# Notebook: a 65-residue minibinder against LptC from Cytophagales

The site poses a mixed problem. One stretch of the target offers a row of backbone groups that a partner strand can pair with, and its side chains alternate between greasy and acidic. Beside it lies a pocket of aromatic and aliphatic residues with basic side chains at its rim. A binder has to pair with the backbone, fill the grease and avoid stranding charge. The target is the periplasmic protein LptC, part of the machinery that carries lipopolysaccharide to the outer membrane. Every structure and binding effect described here was computed; nothing was measured at the bench.

Target sequence: MREAEHVEMFYSEAQVVKVKMLADLVYEFQNGDREFPKGIYLEFFDETGNLSSTLRANHAYYFKNEDQWRARGKVEVINLAKNEQLNTEELFWRPTKEEIHTESFVTIRMQNEVIYGEGLEAKQDMSSYTIKKPQGEFTIEENETPR

Starting binder sequence: MNDPFDFDSLEEDKEYTFSELINIGLAAIFSGSERVKTFYLPGGYILKVLRISDDRFIYVRFKLR

In silico complex, binder last:
């Protein structure tokens, strides 16, 4: 097991940065798995190099053989263009599919609405998503006073 | 040029963005079947550049603990 701190990682494809990651501490195991005991911060970029979404979590694990990430603890995903936010306690990310999913309780805060339920499948930038078992919603009315 | 690392365009105390490092020509520093380059930076930092394929790279800057 190797230990590194103050990690800054970039992934590029066709000379465009697609992912940036920051982590204060990482453990790398002999099988290529990685653990992030102090959490992670991720930035996802669109094809023009613009910041599209972010992900934060208090803990993460990378499964080398599956090429899959698991985020745990106050997981937050923000779509920046729409200013929409997902919150959950556990989230899986498959980079090659650019998809995230969970079976845990989720809350999605949008401009005028909060939706919640159990389970979600989405694009990693939250441009589209499906809640597996919706459990409720309500409207937030901005700047409204009683008529 | 036989130096696989052209640090003449890098300033030791300057923070670089990923775009700046790409513009220095990271793809050009690999030859043949090379897939990993390691640089040792001030402050005990290590920079690893990993070539996944012809146009896919991972850049990792970190400090060993």
């Amino acid at each position: 097991m190797r230990e590194a701190e103050h990690v800054e990682m970039f992934y590029s494809e066709a000379q465009v940065v697609k992912v940036k990651m920051l982590a204060d501490l990482v453990y790398e195991f002999q099988n290529g798995d990685r653990e992030f005991p102090k959490g992670i911060y991720l930035e996802f970029f669109d094809e023009t190099g613009n910041l599209s979404s972010t992900l934060r979590a208090n803990h993460a694990y990378y499964f080398k053989n599956e090429d899959q990430w698991r985020a745990r603890g106050k997981v937050e995903v923000i779509n920046l263009a729409k200013n929409e936010q997902l919150n959950t306690e556990e989230l899986f990310w498959r980079p090659t599919k650019e998809e995230i999913h969970t079976e845990s309780f989720v809350t999605i805060r949008m401009q005028n609405e909060v939706i919640y339920g159990e389970g979600l499948e989405a694009k990693q930038d939250m441009s589209s998503y499906t809640i597996k078992k919706p459990q409720g919603e309500f409207t937030i009315e901005e700047n409204e006073t009683p008529r | 040029m036989n130096d696989p690392f052209d640090f003449d365009s890098l300033e030791e105390d300057k923070e670089y963005t990923f775009s700046e490092l790409i513009n220095i020509g990271l793809a050009a520093i690999f030859s043949g079947s090379e897939r990993v380059k390691t640089f040792y930076l001030p402050g005990g930092y290590i920079l690893k550049v990993l070539r996944i394929s012809d146009d896919r790279f991972i850049y990792v800057r970190f400090k060993l603990r």

In the starting model, the binder's strand 3 ran along target residues E3 to A14. Binder D55, F57, Y59, R61, K63 and R65 made backbone hydrogen bonds to the target, while I58, V60 and F62 between them packed on target M9, A4 and V7. Binder helix 1 lay against the same region, with F18 on target F10.

## Helix 1 and the paired strand

Round 1 was N23Q, on the binder's helix 1. N23 had no steady contact with the target. N23Q is likely, relative to the starting design, beneficial for binding the target, a plain predicted gain, and it became the running best. Q23 had no steady contact either, so the contacts don't explain the result.

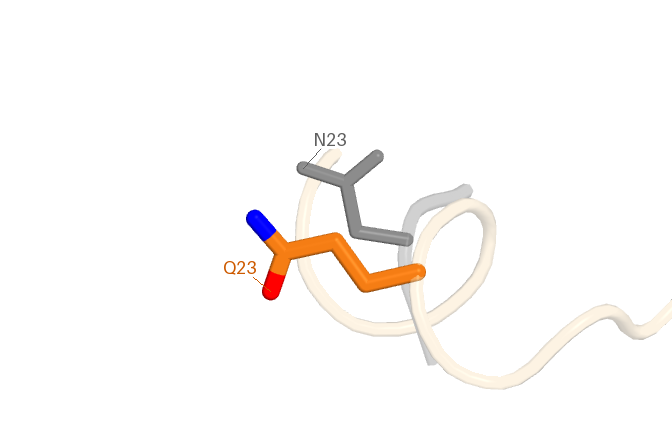
Close-up of N23Q, with the old side chain gray and the new one orange; no target residue (blue) is close enough to be drawn. Each close-up shows one of several predicted models, with close polar atoms joined by dashes; the text follows the consensus of the predictions, so the two can differ.

Round 2 was F57R, on strand 3. F57 gave a backbone hydrogen bond to target S12. What the F57R variant does to binding, relative to the running best, is improve it, by a large predicted margin, and R57 was carried forward. The backbone bond to S12 survived, but the whole pose shifted: binder F18 moved from target F10 to F44, S19 reached P95 and L21 reached Y11. The gain probably owes more to this resettled helix than to any contact of the arginine side chain, since none was seen.

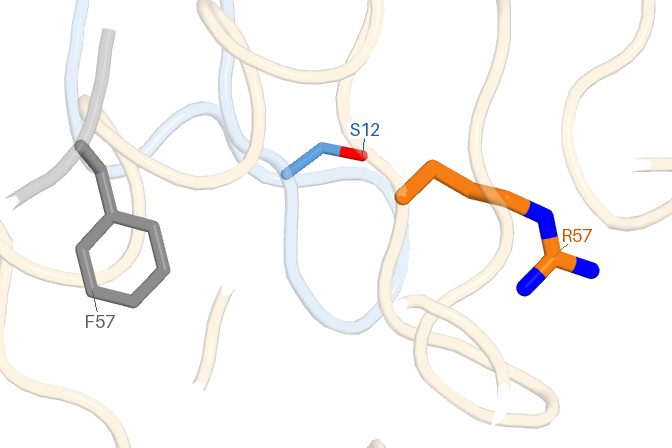
Close-up of F57R beside target S12, with the old binder laid onto the new pose.

Round 3 was I29Q, on helix 1. I29 packed on target A4 and V7. The I29Q variant, modelled in complex with the target, is seemingly a much weaker binder, and I29 stayed. Q29 found no steady contact, and the pose moved again: F18 went back to target F10, and the contacts with F44, P95 and Y11 were lost. A polar amide is likely a poor replacement for a greasy side chain beside alanine and valine.

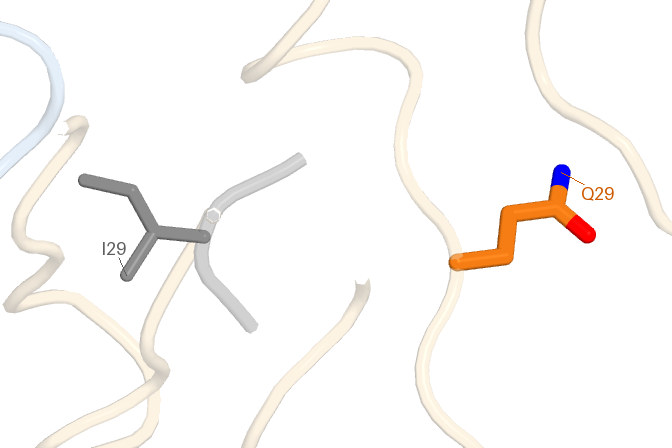
Close-up of I29Q, with the old binder laid onto the new pose; no target residue is close enough to be drawn.

Round 4 was V60T, on strand 3. V60 packed on target M9. My guess, from the model, is that V60T weakens binding severely; the running best kept V60. The variant could not be placed on the target with any assurance, so its contacts can't be read. Threonine is close to valine in size, which makes its polar hydroxyl, set against a greasy methionine, the likelier problem.

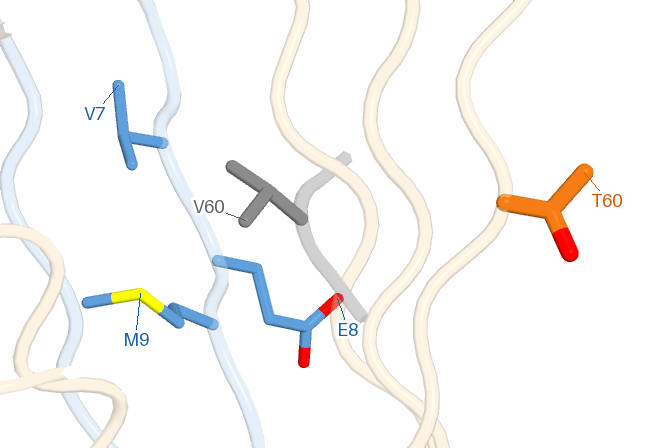
Close-up of V60T near target V7, E8 and M9, with the variant laid onto the earlier design's pose.

## The loops and the middle of the helix

Round 5 was E34K, in a binder loop. E34 had no steady contact with the target. Per the model, E34K probably enhances recognition of the target, a plain gain, and K34 joined Q23 and R57 in the running best. K34 touched nothing steadily either, and some contacts elsewhere disappeared, including the backbone bond between binder R65 and target E3. A positive charge may suit a target stretch rich in glutamates, but the contacts don't show it.

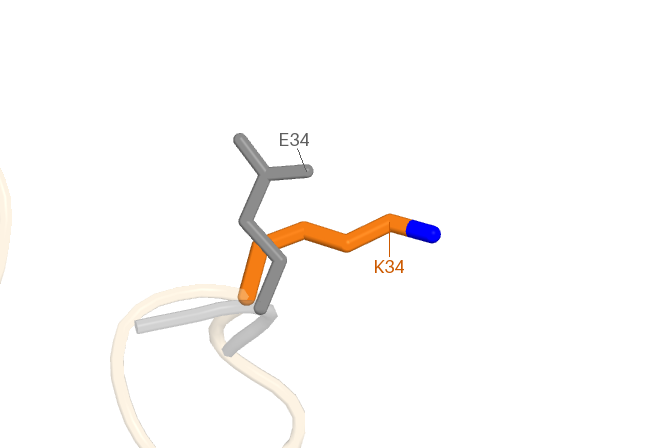
Close-up of E34K; no target residue is close enough to be drawn.

Round 6 was L26A, on helix 1. L26 packed on target M21, R34 and F36. L26A is likely, relative to the running best, strongly detrimental to binding the target by this prediction, and it was dropped. A26 reached only target Q15, and nearby contacts went too: binder F18 with V19, S19 with W69 and Q23 with R34. Alanine is probably too small to fill the space leucine had occupied.

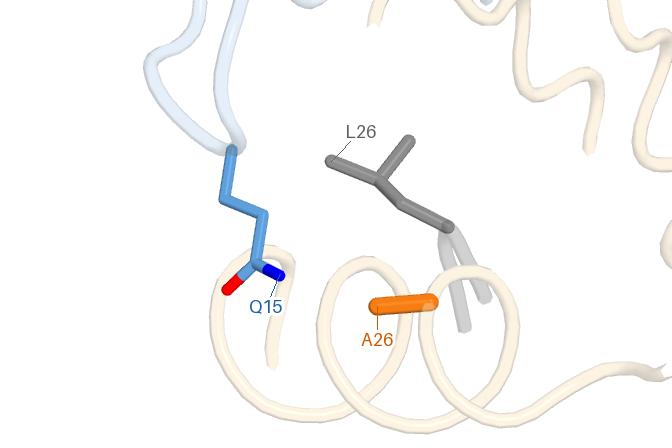
Close-up of L26A near target Q15, with the old binder laid onto the new pose.

Round 7 was P4N, in the loop near the binder's start. P4 only grazed target E28. What the P4N variant does to binding, relative to the running best, is essentially nothing, as predicted, and P4 stayed. N4 did gain a hydrogen bond to target E28, and its backbone gained one to target K64. Polar bonds at an edge like this may be largely paid for by the water they displace.

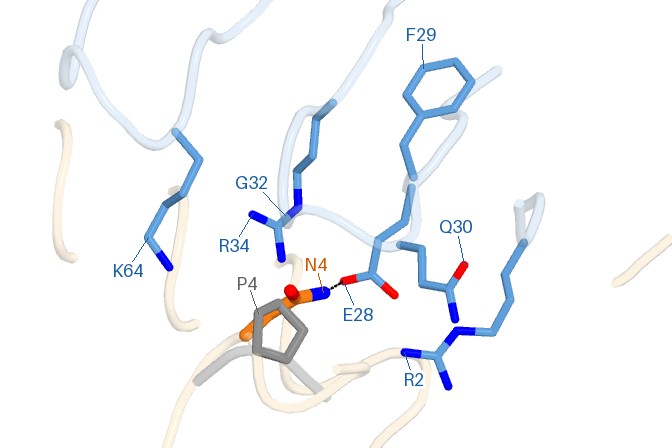
Close-up of P4N among target residues including E28, Q30, R34 and K64.

Round 8 was L21V, on helix 1. L21 packed on target Y11. The L21V variant, modelled in complex with the target, is seemingly no different as a binder, and the running best stood. V21 still packed on Y11, while a hydrogen bond from binder R56 to Y11 was lost and L26 picked up target M9. Either greasy side chain seems able to cover this tyrosine.

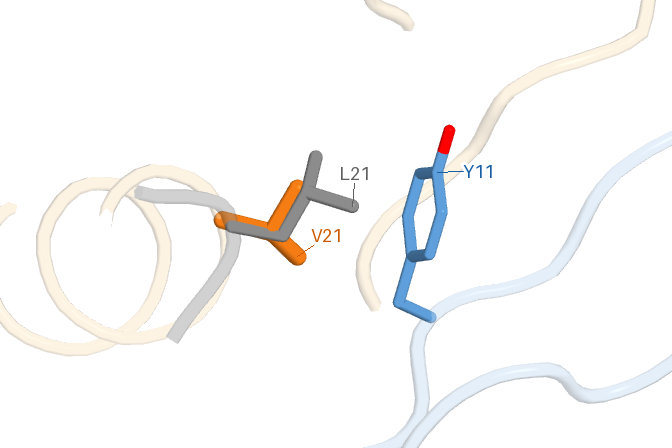
Close-up of L21V against target Y11.

## Strand centre, helix centre and the E13 edge

Round 9 was Y59F, on strand 3. Y59 made a backbone hydrogen bond with target F10. My guess, on the model's evidence, is that Y59F leaves binding unchanged; Y59 was kept. F59 held the same backbone bond and also packed on F10. The lost hydroxyl had no contact with the target, which fits the flat result.

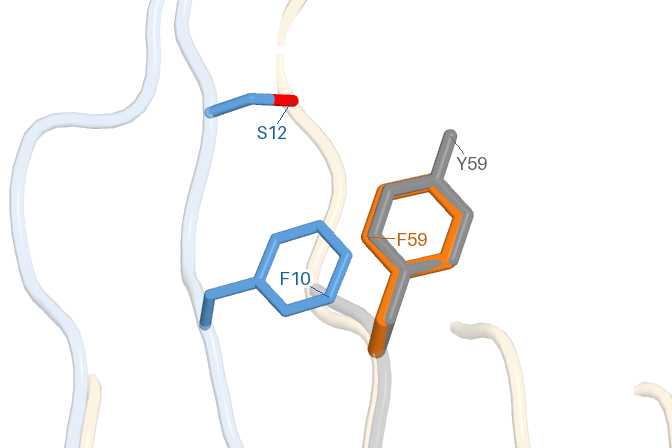
Close-up of Y59F beside target F10 and S12.

Round 10 was L26E, back at the helix position that packed on target M21, R34 and F36. Per the model, L26E probably impairs recognition of the target, and by a large margin, so L26 stayed. E26 formed a salt bridge with target R34 and still touched F36, but lost M21; binder Q23 also lost its hydrogen bond to R34. With L26A in mind, the likely lesson is that this spot needs greasy bulk, and that one salt bridge doesn't replace it.

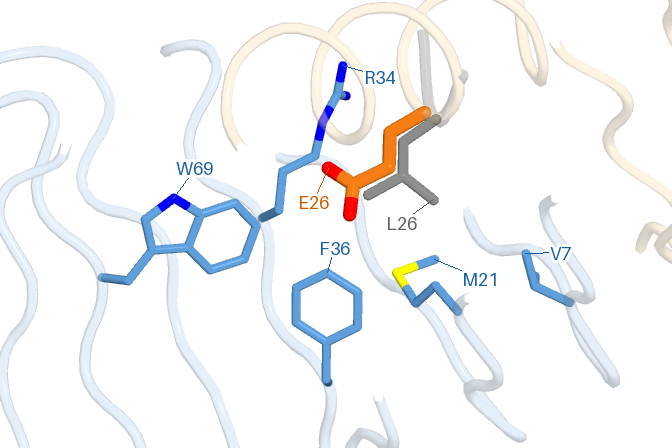
Close-up of L26E among target M21, R34, F36 and W69.

Round 11 was E15H, in the loop before helix 1. E15 sat close to target E13, a pairing of like charges. E15H is likely, relative to the running best, neutral for binding the target, according to the prediction, and was not carried forward. H15 made no steady contact. The repulsion it relieved was probably weak, as it might be between side chains exposed to water.

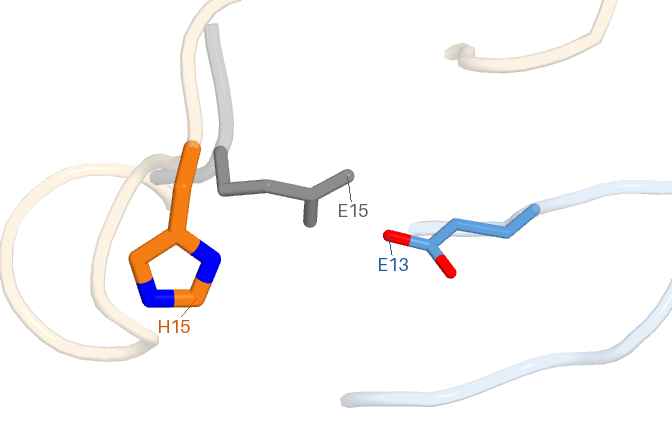
Close-up of E15H near target E13.

## Strand end and the crowded helix face

Round 12 was F62I, near the end of strand 3. F62 packed on target A4 and V7. What the F62I variant does to binding, relative to the running best, is reduce it, with a large predicted loss, and F62 stayed. I62 kept V7 but lost A4, and binder I22 let go of target V19 and L42. Isoleucine is greasy too, so the missing piece is probably the broad aromatic ring.

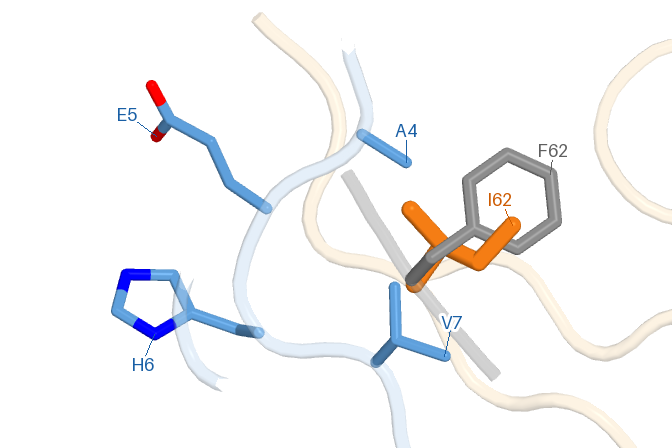
Close-up of F62I near target A4, E5, H6 and V7.

Round 13 was A27V, on helix 1. A27 lightly grazed target E28 and R34. The A27V variant, modelled in complex with the target, is seemingly a far weaker binder, and A27 stayed. No trustworthy placement came out of the model, so no new contacts can be described. The extra bulk of valine may not fit where the helix runs close to the target.

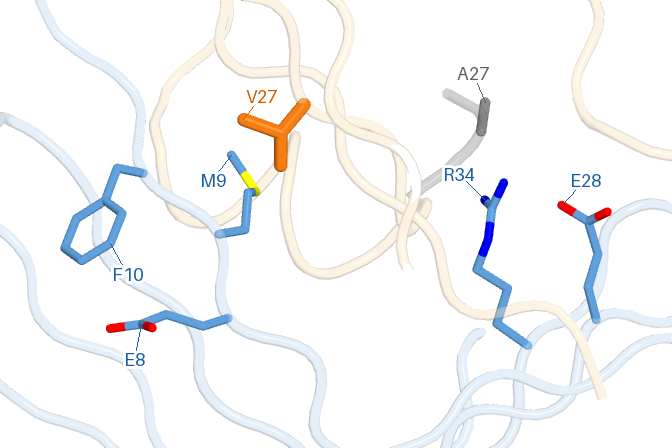
Close-up of A27V near target E8, M9, F10, E28 and R34, with the variant laid onto the earlier design's pose.

Round 14 was F62Q, at the same strand position as F62I, where phenylalanine packed on target A4 and V7. My guess, again from modelling, is that F62Q weakens binding, a plain loss rather than a large one; F62 was kept. Q62 only skimmed A4, E5, H6 and V7, though binder F30 picked up A4. Both replacements gave up the aromatic ring, the likely common cause. Why glutamine was predicted to fare less badly than isoleucine, the contacts don't say.

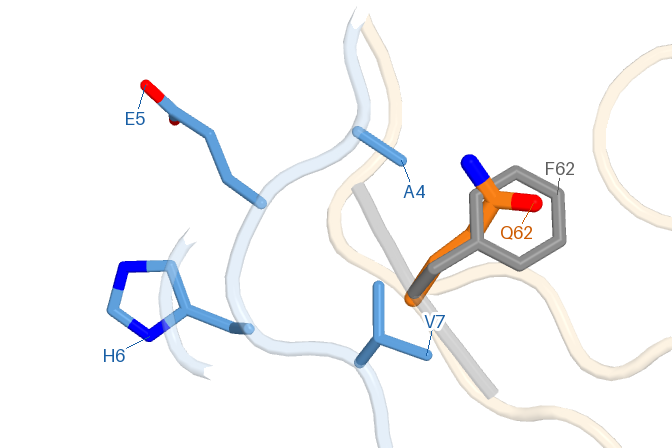
Close-up of F62Q near target A4, E5, H6 and V7.

Round 15 was R61K, on strand 3. R61 made a backbone hydrogen bond and a salt bridge with target E8. Per the model, R61K probably leaves recognition of the target intact, and R61 remained. K61 kept the backbone bond but lost the salt bridge. That bridge was probably worth little at an edge open to water.

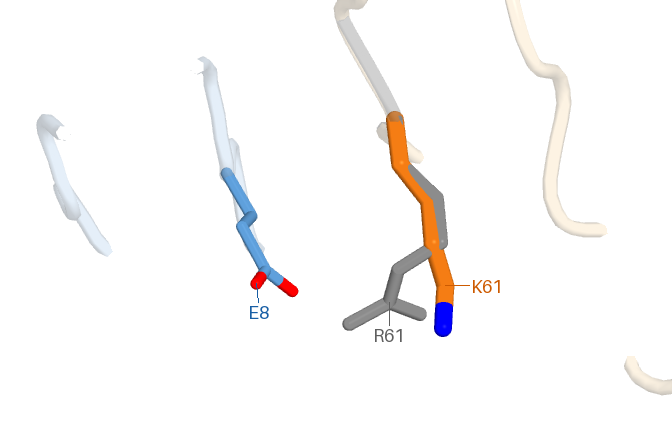
Close-up of R61K beside target E8.

## Small and greasy helix positions, and the strand's backbone

Round 16 was A27S, at the position already tried as valine, where alanine grazed target E28 and R34. A27S is likely, relative to the running best, neutral for binding the target, by prediction, and A27 stayed. S27 gained a hydrogen bond to R34. Serine is nearly as small as alanine, which probably explains why it was tolerated and valine was not.

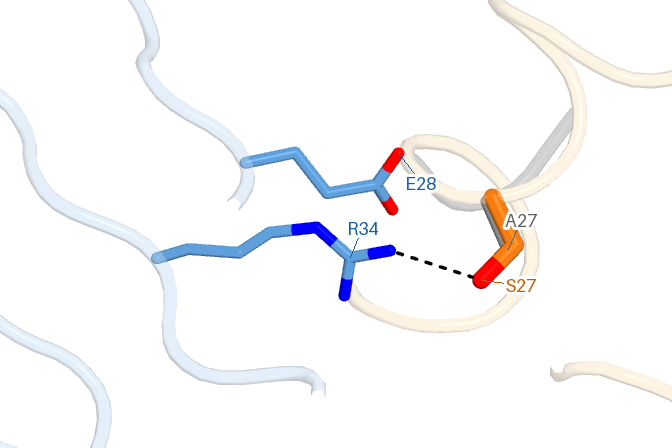
Close-up of A27S near target E28 and R34.

Round 17 was F18L, on helix 1. F18 packed on target K18, V19 and F44. What the F18L variant does to binding, relative to the running best, is essentially nothing in the prediction, and F18 was kept. L18 held on to V19 and F44 and lost only K18. Greasy contact seems to matter here more than aromaticity.

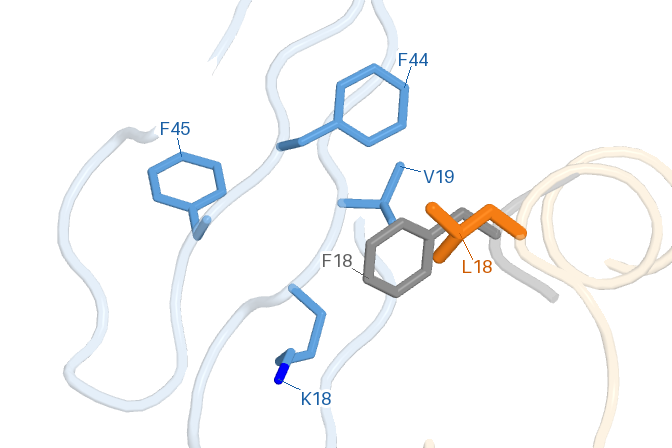
Close-up of F18L near target K18, V19, F44 and F45.

Round 18 was K63G, on strand 3. K63 made a backbone hydrogen bond with target E5. The K63G variant, modelled in complex with the target, is seemingly no different as a binder, and the running best was left as it was. G63 kept the backbone bond. The lysine side chain had no steady contact to lose, which fits.

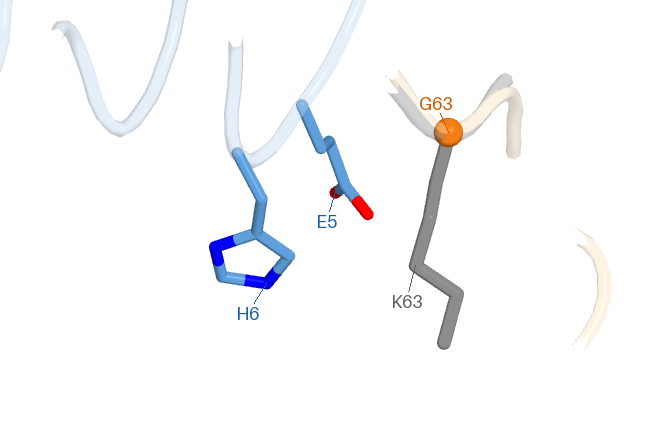
Close-up of K63G near target E5 and H6.

## The final design

The best design overall was the one reached in round 5, N23Q/F57R/E34K, predicted to bind far better than the starting design. In its model, Q23 does touch the target, with a hydrogen bond to R34 and packing on Y62 and W69.

Final binder sequence: MNDPFDFDSLEEDKEYTFSELIQIGLAAIFSGSKRVKTFYLPGGYILKVLRISDDRRIYVRFKLR

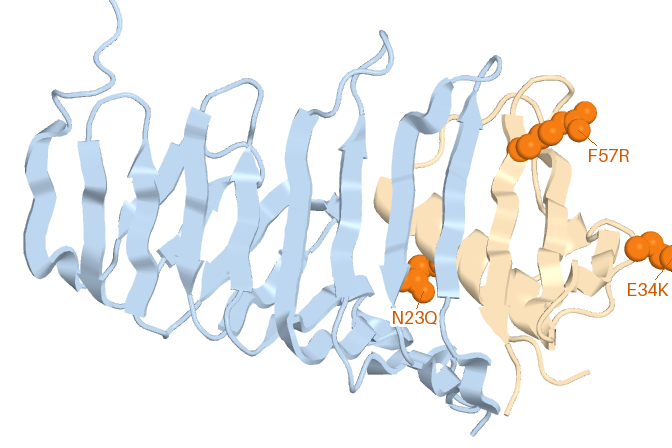
The whole final complex, target pale blue and binder pale orange, with the side chains that differ from the start shown as orange spheres.

## What this target wants from a binder

The predictions favor a binder strand paired with the target's E3 to A14 stretch through its backbone. Where a strand residue contributes mainly that backbone bond, as at 59, 61 and 63, the side chain looks largely free. Position 57 is the exception: arginine was strongly favored over phenylalanine, along with a shift in pose.

The inward-facing positions are stricter. V60 should stay greasy against target M9, and F62 should stay aromatic over A4 and V7. On the helix, I29 should stay greasy, and L26 needs greasy bulk against M21, R34 and F36; neither alanine nor a charge served there. Positions 18 and 21 need a greasy side chain but accept a change in its shape, while position 27 should stay small.

What to avoid, then, is polarity at 29 and 60, shrinkage or charge at 26, and added bulk at 27. New polar contacts at the rim, such as those of N4 and S27, brought no predicted gain. Glutamine at 23 and lysine at 34 were favored, but for reasons the contacts leave open, so they are weaker guides for other designs.